The target is the cellobiose-specific IIA component of the PTS system from Bacillota.

Target sequence: MEGIELICFKMISHCGSAKSSFIESLEESRNGHFDKAQHLIRSGNDELTRGHKYHAELLTQEANNNLDAISLLLIHAEDQLMNTETVKIMAEEFLENYKMKSCSEVETV

Starting nanobody (VHH), numbered sequentially along the chain: QVQLVESGGGLVQAGGSLRLSCAASGSLSAVYIVGWYRQAPGKQRELVAAISDETRILYADSVKGRFTLSRDNAKNTVYLQMNSLKPEDTAVYYCNVDSISDYWGQGTQVTVSS

The predicted pose of the binder on its target:
């Protein structure tokens, strides 16, 4: 059984990697590189899935009364997961928005 | 897949030093966590140290100040410098890579005699 500190360490790390991929996808979407942006979103989703795995382990520890006290590390792990979910939603929406703008420009000609 | 090769284990007297290496080969994600774990006979495997994308390092309390984890991205290798070794450090040491999946090395024996 991994300790709470290690679980939080892993959550923060995987969520950070996911967030970086989602943020990079925003730049690629803006520049019209839609295939690369989609690849970055998929890569971010894979990392976010690992973050959720460790979050489930954390929830199991709490359900078993193994969570002694709330720490800044614990709060940071939770905020990174939620923040990354929000960035994911934005990356997906902006990709579709830029695709629609590109398609609209072609139709006006 | 990822393959991990540990090296650097052996027999050393108390107070001595060893340096473990974990070389990774195969496809790795851009960001991954590399950790060292150890298992003594009759005990559960425990974390020794872990390093993420070079932004954070986590040490077990029992090794803080004695062990140093470092990473060479050019060689895809992580090093565990173990100083001031104690008989209690005797164990099989395993390298772990936490990426899309967990990958484990076969382990390297460290034996510290008194």
């Amino acid at each position: 059984m991994e300790g709470i500190e290690l679980i939080c360490f892993k959550m923060i790390s995987h969520c950070g990697s996911a967030k970086s991929s989602f943020i990079e996808s925003l730049e690629e979407s803006r520049n019209g590189h839609f295939d690369k942006a989609q690849h970055l979103i998929r890569s971010g989703n894979d990392e976010l899935t690992r973050g959720h795995k460790y979050h489930a382990e954390l929830l199991t520890q709490e359900a078993n009364n193994n969570l002694d006290a709330i720490s800044l590390l614990l709060i940071h792990a939770e905020d990174q997961l939620m923040n990354t979910e929000t960035v994911k939603i934005m990356a997906e929406e902006f990709l579709e928005n830029y695709k629609m703008k590109s398609c609209s420009e072609v139709e006006t000609v | 897949q990822v393959q991990l090769v540990e090296s650097g284990g052996g027999l050393v007297q108390a107070g001595g030093s060893l340096r473990l290496s974990c070389a990774a080969s195969g496809s790795l994600s851009a960001v991954y966590i590399v950790g060292w774990y150890r298992q003594a006979p009759g005990k559960q495997r425990e974390l020794v140290a872990a390093i993420s994308d070079e932004t954070r390092i986590l040490y077990a309390d029992s090794v803080k100040g004695r062990f140093t984890l470092s990473r060479d991205n050019a060689k895809n290798t992580v090093y565990l410098q173990m100083n001031s070794l104690k008989p209690e450090d005797t164990a099989v040491y395993y390298c772990n890579v936490d990426s899309i999946s967990d990958y484990w090395g076969q382990g390297t024996q460290v034996t510290v005699s008194s």

All structures and effects on binding here are a prediction model's informed guesses, not measurements.

## Candidate 1

Together, the binder substitutions Ser29Ile, Leu58Tyr, Ser99Asp and Ser101Ala are predicted to strongly disfavor complex formation. Originally, binder Ser29 hydrogen-bonds to target Glu47, and binder Leu58 rests against target Glu5, Leu6 and Phe9. The candidate cannot be placed reliably, so the cause is unclear, and the starting design stays.

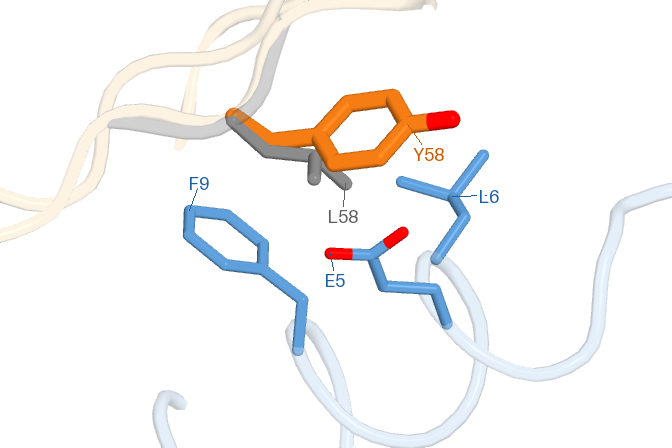
Leu58Tyr overlaid on the earlier pose, with the old side chain gray, the new one orange, and target Glu5, Leu6 and Phe9 blue. Here and below, any dashes link polar atoms that lie close in one sampled model; the description keeps to bonds found in a majority of the models.

## Candidate 2

With Ser29Gly, Ile51Tyr, Asp98Tyr and Ile100Phe, the binder is expected to bind much more loosely. No convincing complex emerges. One plausible cost is the charge of binder Asp98, which forms salt bridges with target Lys10 and Arg50 that tyrosine cannot reproduce.

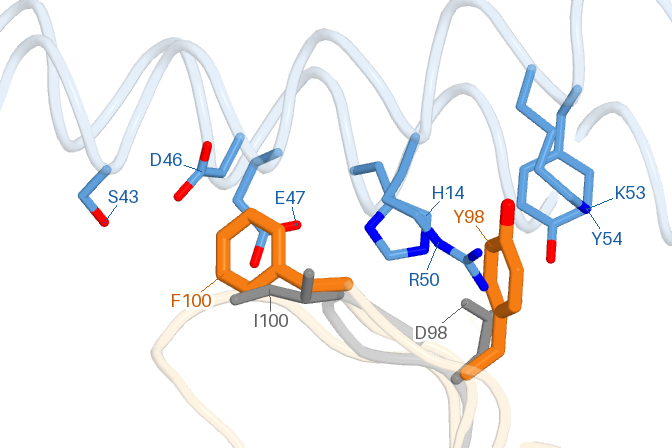
Asp98Tyr and Ile100Phe on the earlier pose, near target His14, Glu47, Arg50 and Tyr54.

## Candidate 3

After Ile100Tyr, the binder shows a predicted gain in affinity. In CDR3, the isoleucine offers only a backbone hydrogen bond to target Arg50. Tyrosine lies against target Ser43, Asp46 and Glu47, with a backbone hydrogen bond to Glu47. Its broad ring and polar tip may suit this polar surface better. This becomes the best design so far.

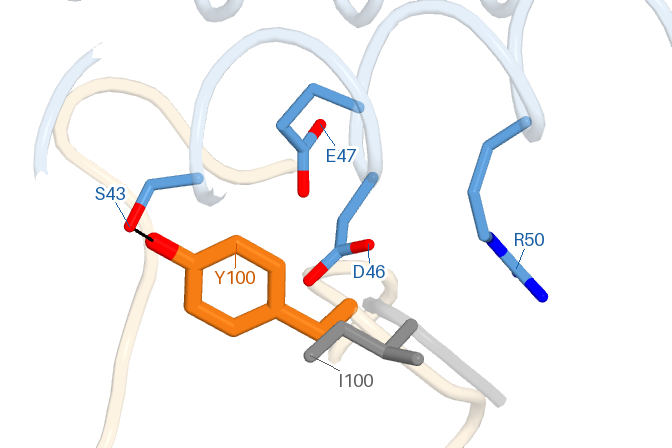
Ile100Tyr beside target Ser43, Asp46, Glu47 and Arg50.

## Candidate 4

Combining Ser52Asn, Ile57Thr, Asp98Glu and Ser99Asp favors complex formation in the model. Binder Asn52 keeps the serine's contact with target Phe9 and adds a hydrogen bond to target Ser13, while binder position 57 stays peripheral.

Binder Glu98 gives up the salt bridge to target Lys10 but still engages target His14, Tyr54 and Arg50. Binder Asp99 trades a backbone hydrogen bond to that arginine for a salt bridge. Extra negative charge there plausibly helps, though no substitution is isolated. All four carry forward.

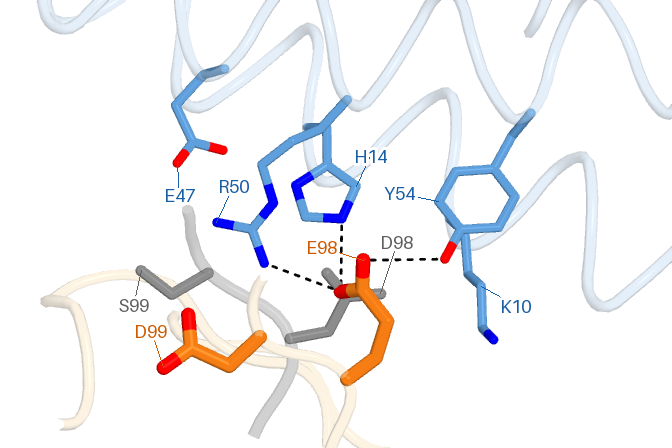
Asp98Glu and Ser99Asp with target Lys10, His14, Arg50 and Tyr54.

## Candidate 5

With Asp99Glu alone, the binder is predicted to hold the target far more loosely. The salt bridge to target Arg50 gives way to a backbone hydrogen bond, and binder Val31 loses its own backbone bond to that arginine. Since the charge is unchanged, the longer side chain probably fits poorly.

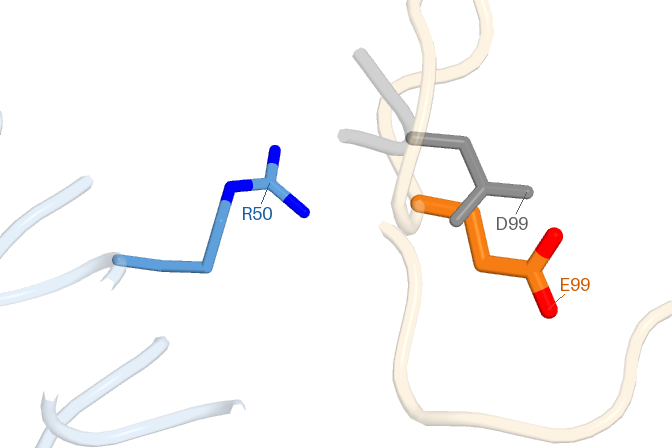
Asp99Glu next to target Arg50.

## Candidate 6

After Ile33Arg and Asp99Arg, computed affinity falls sharply, and the binder finds no dependable position. Binder Ile33 had been lying against target Lys10 and His14, and binder Asp99 pairing with target Arg50. Both arginines would bring positive charge toward positive residues, so repulsion is a reasonable guess.

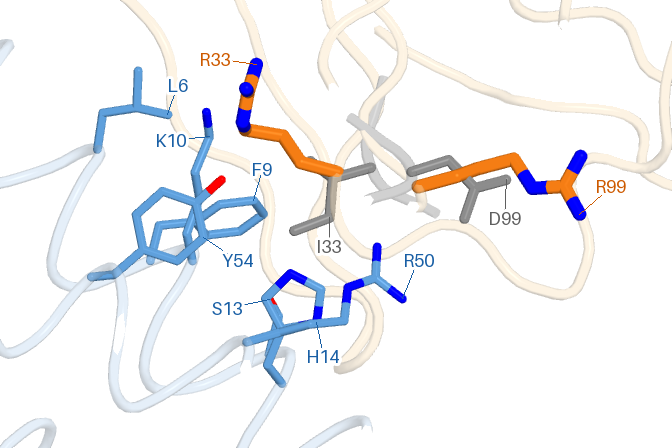
Ile33Arg and Asp99Arg on the earlier pose, near target Lys10, His14 and Arg50.

## Candidate 7

Ser29Ile, Asn52Leu, Asp53Asn and Asp99Tyr are expected to strongly disfavor complex formation. The bound arrangement is uncertain, but leucine cannot supply binder Asn52's hydrogen bond to target Ser13, nor tyrosine binder Asp99's salt bridge to target Arg50. Either loss could matter.

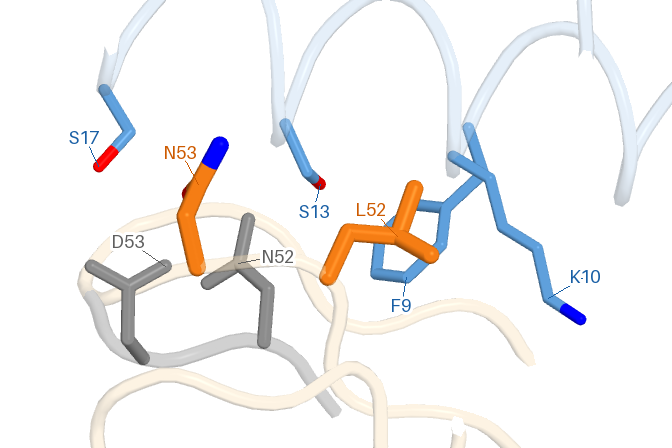
Asn52Leu and Asp53Asn on the earlier pose, with target Phe9, Lys10, Ser13 and Ser17.

## Candidate 8

With Arg56Ser and Glu98Asp, modelled binding is looser. Binder position 56 only grazes target Phe9 either way. The shorter Asp98 keeps hydrogen bonds to target His14 and Tyr54, but pairs with target Lys10 instead of Arg50. Glutamate's extra reach may be useful in this loop.

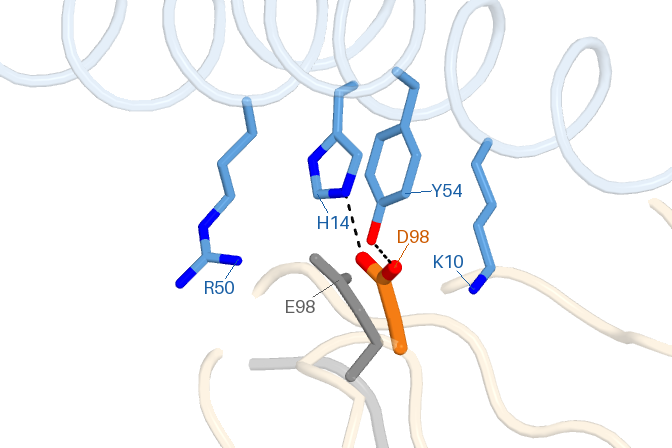
Glu98Asp among target Lys10, His14, Arg50 and Tyr54.

## Candidate 9

After Tyr32Ser, Asn52Ile, Asp99Ser and Tyr100Lys, a large loss in affinity is predicted. The binder shifts, losing its hydrogen bond from position 52 to target Ser13, its salt bridge from position 99 to target Arg50, and its Val31 contacts. New interactions, including a hydrogen bond from binder Lys100 to target Ser43, apparently cannot compensate.

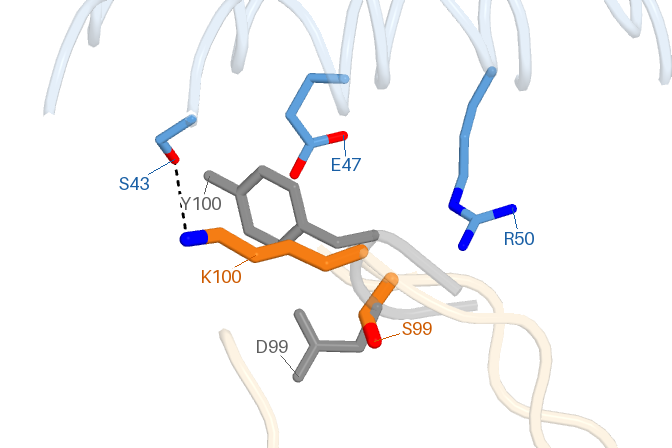
Tyr100Lys and Asp99Ser near target Ser43, Glu47 and Arg50, with the old binder overlaid on the new pose.

## Candidate 10

Asn52Tyr is predicted to strongly disfavor complex formation, leaving no trustworthy bound structure. The binder's asparagine fits against target Phe9 and Ser13 and hydrogen-bonds to the serine. A bulky ring probably has too little room so close to the target helix.

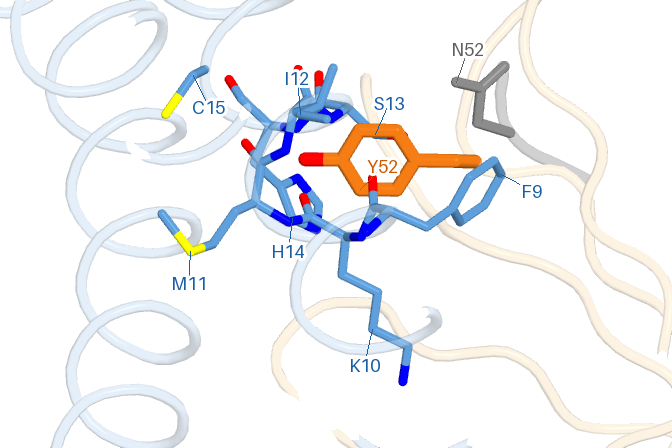
Asn52Tyr on the earlier pose, against target Phe9 through Cys15.

## Candidate 11

With Glu54Arg and Arg56Ser, the binder is expected to bind more tightly. Binder Glu54 has no lasting target contact, whereas Arg54 lies against target Gly16, and neighboring binder Asp53 gains a hydrogen bond to target Ser17. Glycine leaves open surface that a long side chain can cover. Binder position 56 remains marginal, so Arg54 seems the likelier contributor, though it is not tested alone. Both substitutions carry forward.

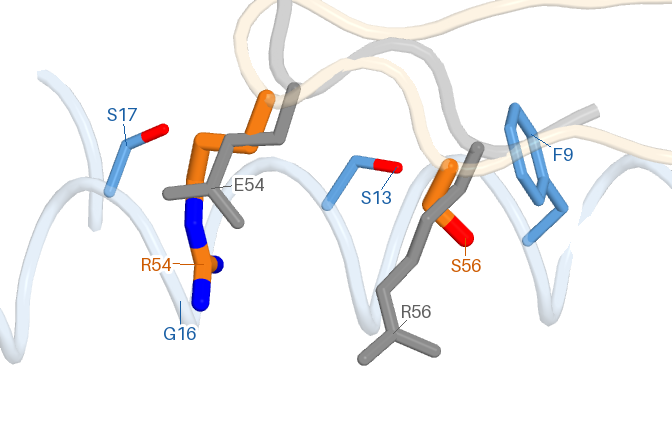
Glu54Arg and Arg56Ser with target Phe9, Ser13, Gly16 and Ser17.

## Candidate 12

After Asp102Ser, predicted affinity drops below that of the best design so far. The binder's aspartate only brushes target Lys10, and serine makes no steady contact. The cost may be indirect: despite gains elsewhere, binder Ile33 loses contact with target Ser13 and His14, and binder Glu98 loses its hydrogen bond to that histidine.

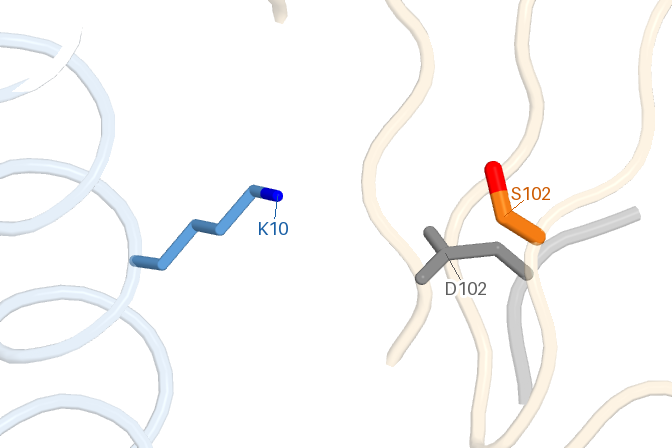
Asp102Ser near target Lys10.

## Candidate 13

Leu58Phe likely leaves complex formation about unchanged in the model. Both binder side chains touch target Glu5 and Phe9, though phenylalanine loses target Leu6. The patch seems to accept either hydrophobic residue, and leucine stays.

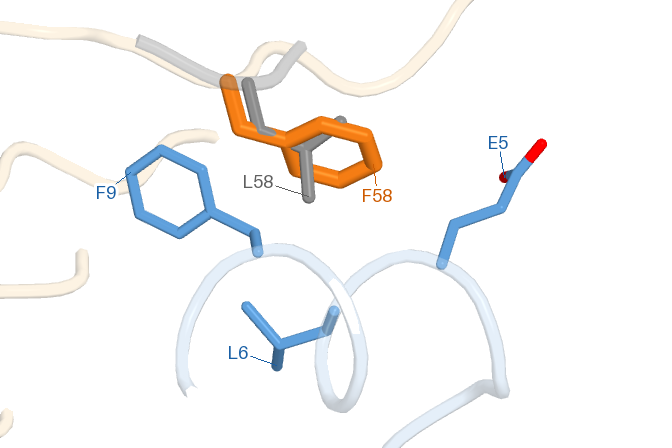
Leu58Phe beside target Glu5, Leu6 and Phe9.

## Candidate 14

With Val31Ser, the binder is predicted to bind more loosely. Binder Val31 nestles against target Ser17 and Glu47, with a backbone hydrogen bond to target Arg50. Serine instead hydrogen-bonds to target Glu47 and Arg50. Such bonds compete with water and may not repay the lost packing.

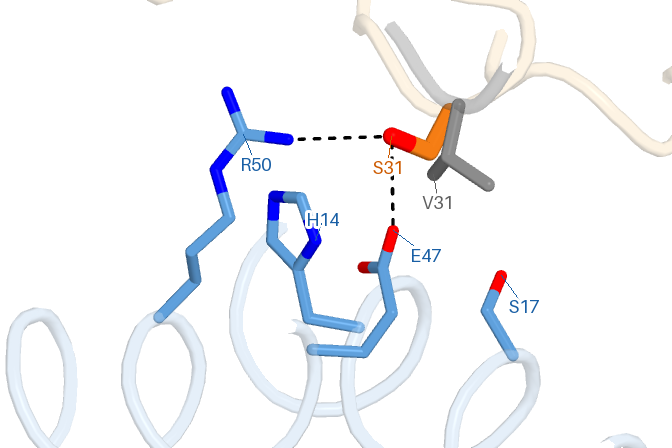
Val31Ser with target His14, Ser17, Glu47 and Arg50.

## Candidate 15

After Ser29Leu and Asp102Glu, the binder shows a computed loss in affinity. The old residues merely skim target Arg50 and Lys10, respectively, and neither replacement holds a contact. Binder Val31 also loses its interactions with target Ser17, Glu47 and Arg50, suggesting that peripheral changes can unsettle a binding loop.

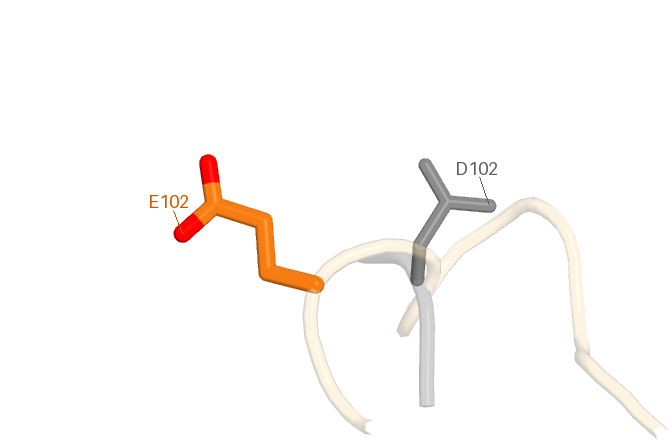
Asp102Glu with the old binder overlaid on the new pose and no target residue close enough to draw.

## Candidate 16

Tyr32Val, Ser56Pro, Tyr100His and Asp102Thr are expected to disfavor complex formation. Binder Val32 newly meets target Ser13, His14 and Ser17, while binder His100 and Thr102 hydrogen-bond to target Glu47 and Arg50, respectively. Binder Val31 again loses its contacts, but these mixed changes do not clearly explain the result.

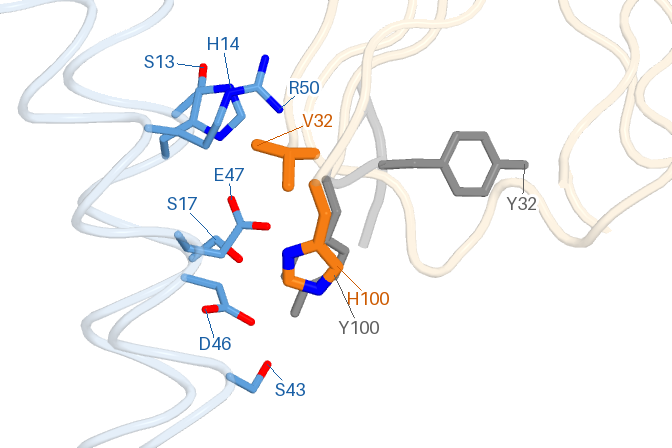
Tyr100His and Tyr32Val near target Ser13, His14, Ser17, Glu47 and Arg50, with the old binder overlaid on the new pose.

## Candidate 17

With Ile33Thr, Asp53Arg, Arg54Tyr and Tyr100Gln, predicted binding is far looser, and no reliable placement emerges. Every replaced residue had a role: binder Ile33 against target Lys10, Ser13 and His14, and binder Asp53, Arg54 and Tyr100 at target Ser17, Gly16 and Arg50, respectively. No single change can be blamed.

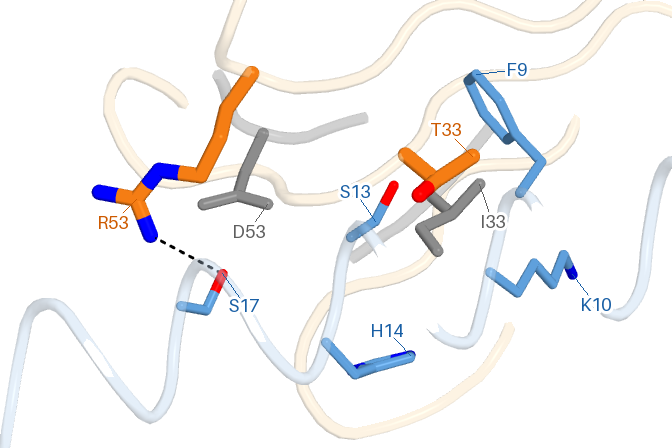
Ile33Thr and Asp53Arg with target Phe9, Lys10, Ser13, His14 and Ser17.

## Candidate 18

After Val31Ser and Tyr100Pro, affinity is expected to fall. Binder Pro100 still touches target Arg50, as tyrosine does, while binder Ser31 replaces the valine's contacts with a hydrogen bond to target Glu47. Given its effect alone, Val31Ser may be enough to explain this.

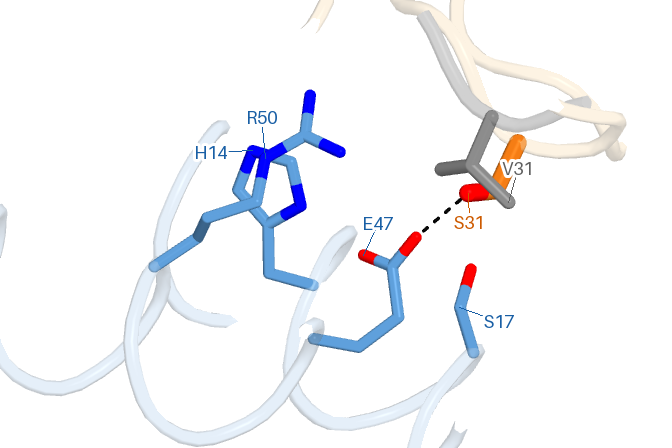
Val31Ser near target His14, Ser17, Glu47 and Arg50.

## Candidate 19

Asp53Asn, Ser56Gly, Tyr100Ile and Asp102Leu are predicted to strongly disfavor complex formation. They alter the binder residue bonded to target Ser17, remove the tyrosine beside target Arg50, and take away a negative charge near target Lys10. Without a credible complex, these effects cannot be untangled.

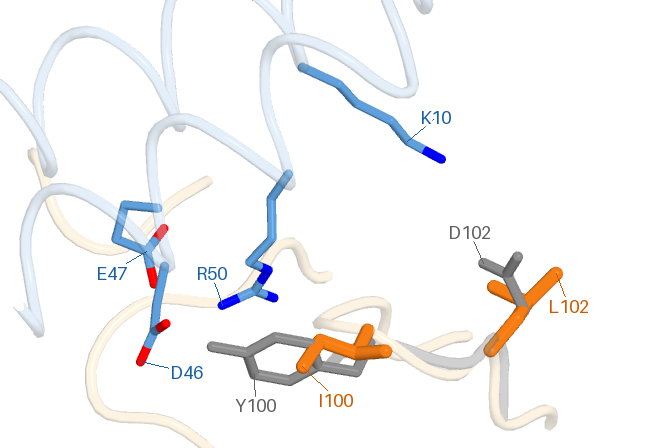
Tyr100Ile and Asp102Leu on the earlier pose, with target Lys10, Asp46, Glu47 and Arg50.

## The final design

The best design overall is candidate 11: QVQLVESGGGLVQAGGSLRLSCAASGSLSAVYIVGWYRQAPGKQRELVAAINDRTSTLYADSVKGRFTLSRDNAKNTVYLQMNSLKPEDTAVYYCNVEDYSDYWGQGTQVTVSS

It carries Ser52Asn, Glu54Arg, Arg56Ser, Ile57Thr, Asp98Glu, Ser99Asp and Ile100Tyr. Its interface is modelled with confidence, and it is predicted to bind far better than the starting nanobody.

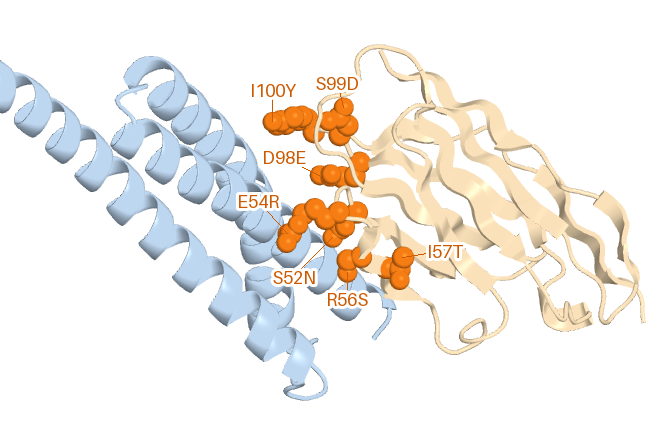
The final complex, with the target pale blue, the binder pale orange, and side chains that differ from the start as orange spheres.

## What this target wants

In the binder's CDR3, the predictions favor acids of the right length around target Arg50: glutamate at 98, which also reaches target His14 and Tyr54, and aspartate at 99. Tyrosine is preferred over isoleucine at binder position 100.

In CDR1, they favor branched hydrophobic residues, with binder Val31 against target Ser17 and Glu47, and binder Ile33 against target Lys10, Ser13 and His14. Binder Leu47, Ala50 and Leu58 cover the nonpolar patch at target Leu6 and Phe9, where phenylalanine at 58 does about as well. In CDR2, the favored combination places binder Asn52 and Asp53 to hydrogen-bond with target Ser13 and Ser17, and binder Arg54 over target Gly16.

On the binder, the predictions argue against a bulky ring at 52, serine at 31, and lengthening Asp99 or removing its charge. They also favor keeping binder Asp102, despite its slight contact. New hydrogen bonds alone are a poor guide, since several candidates gain them while losing established packing, and their predicted binding weakens.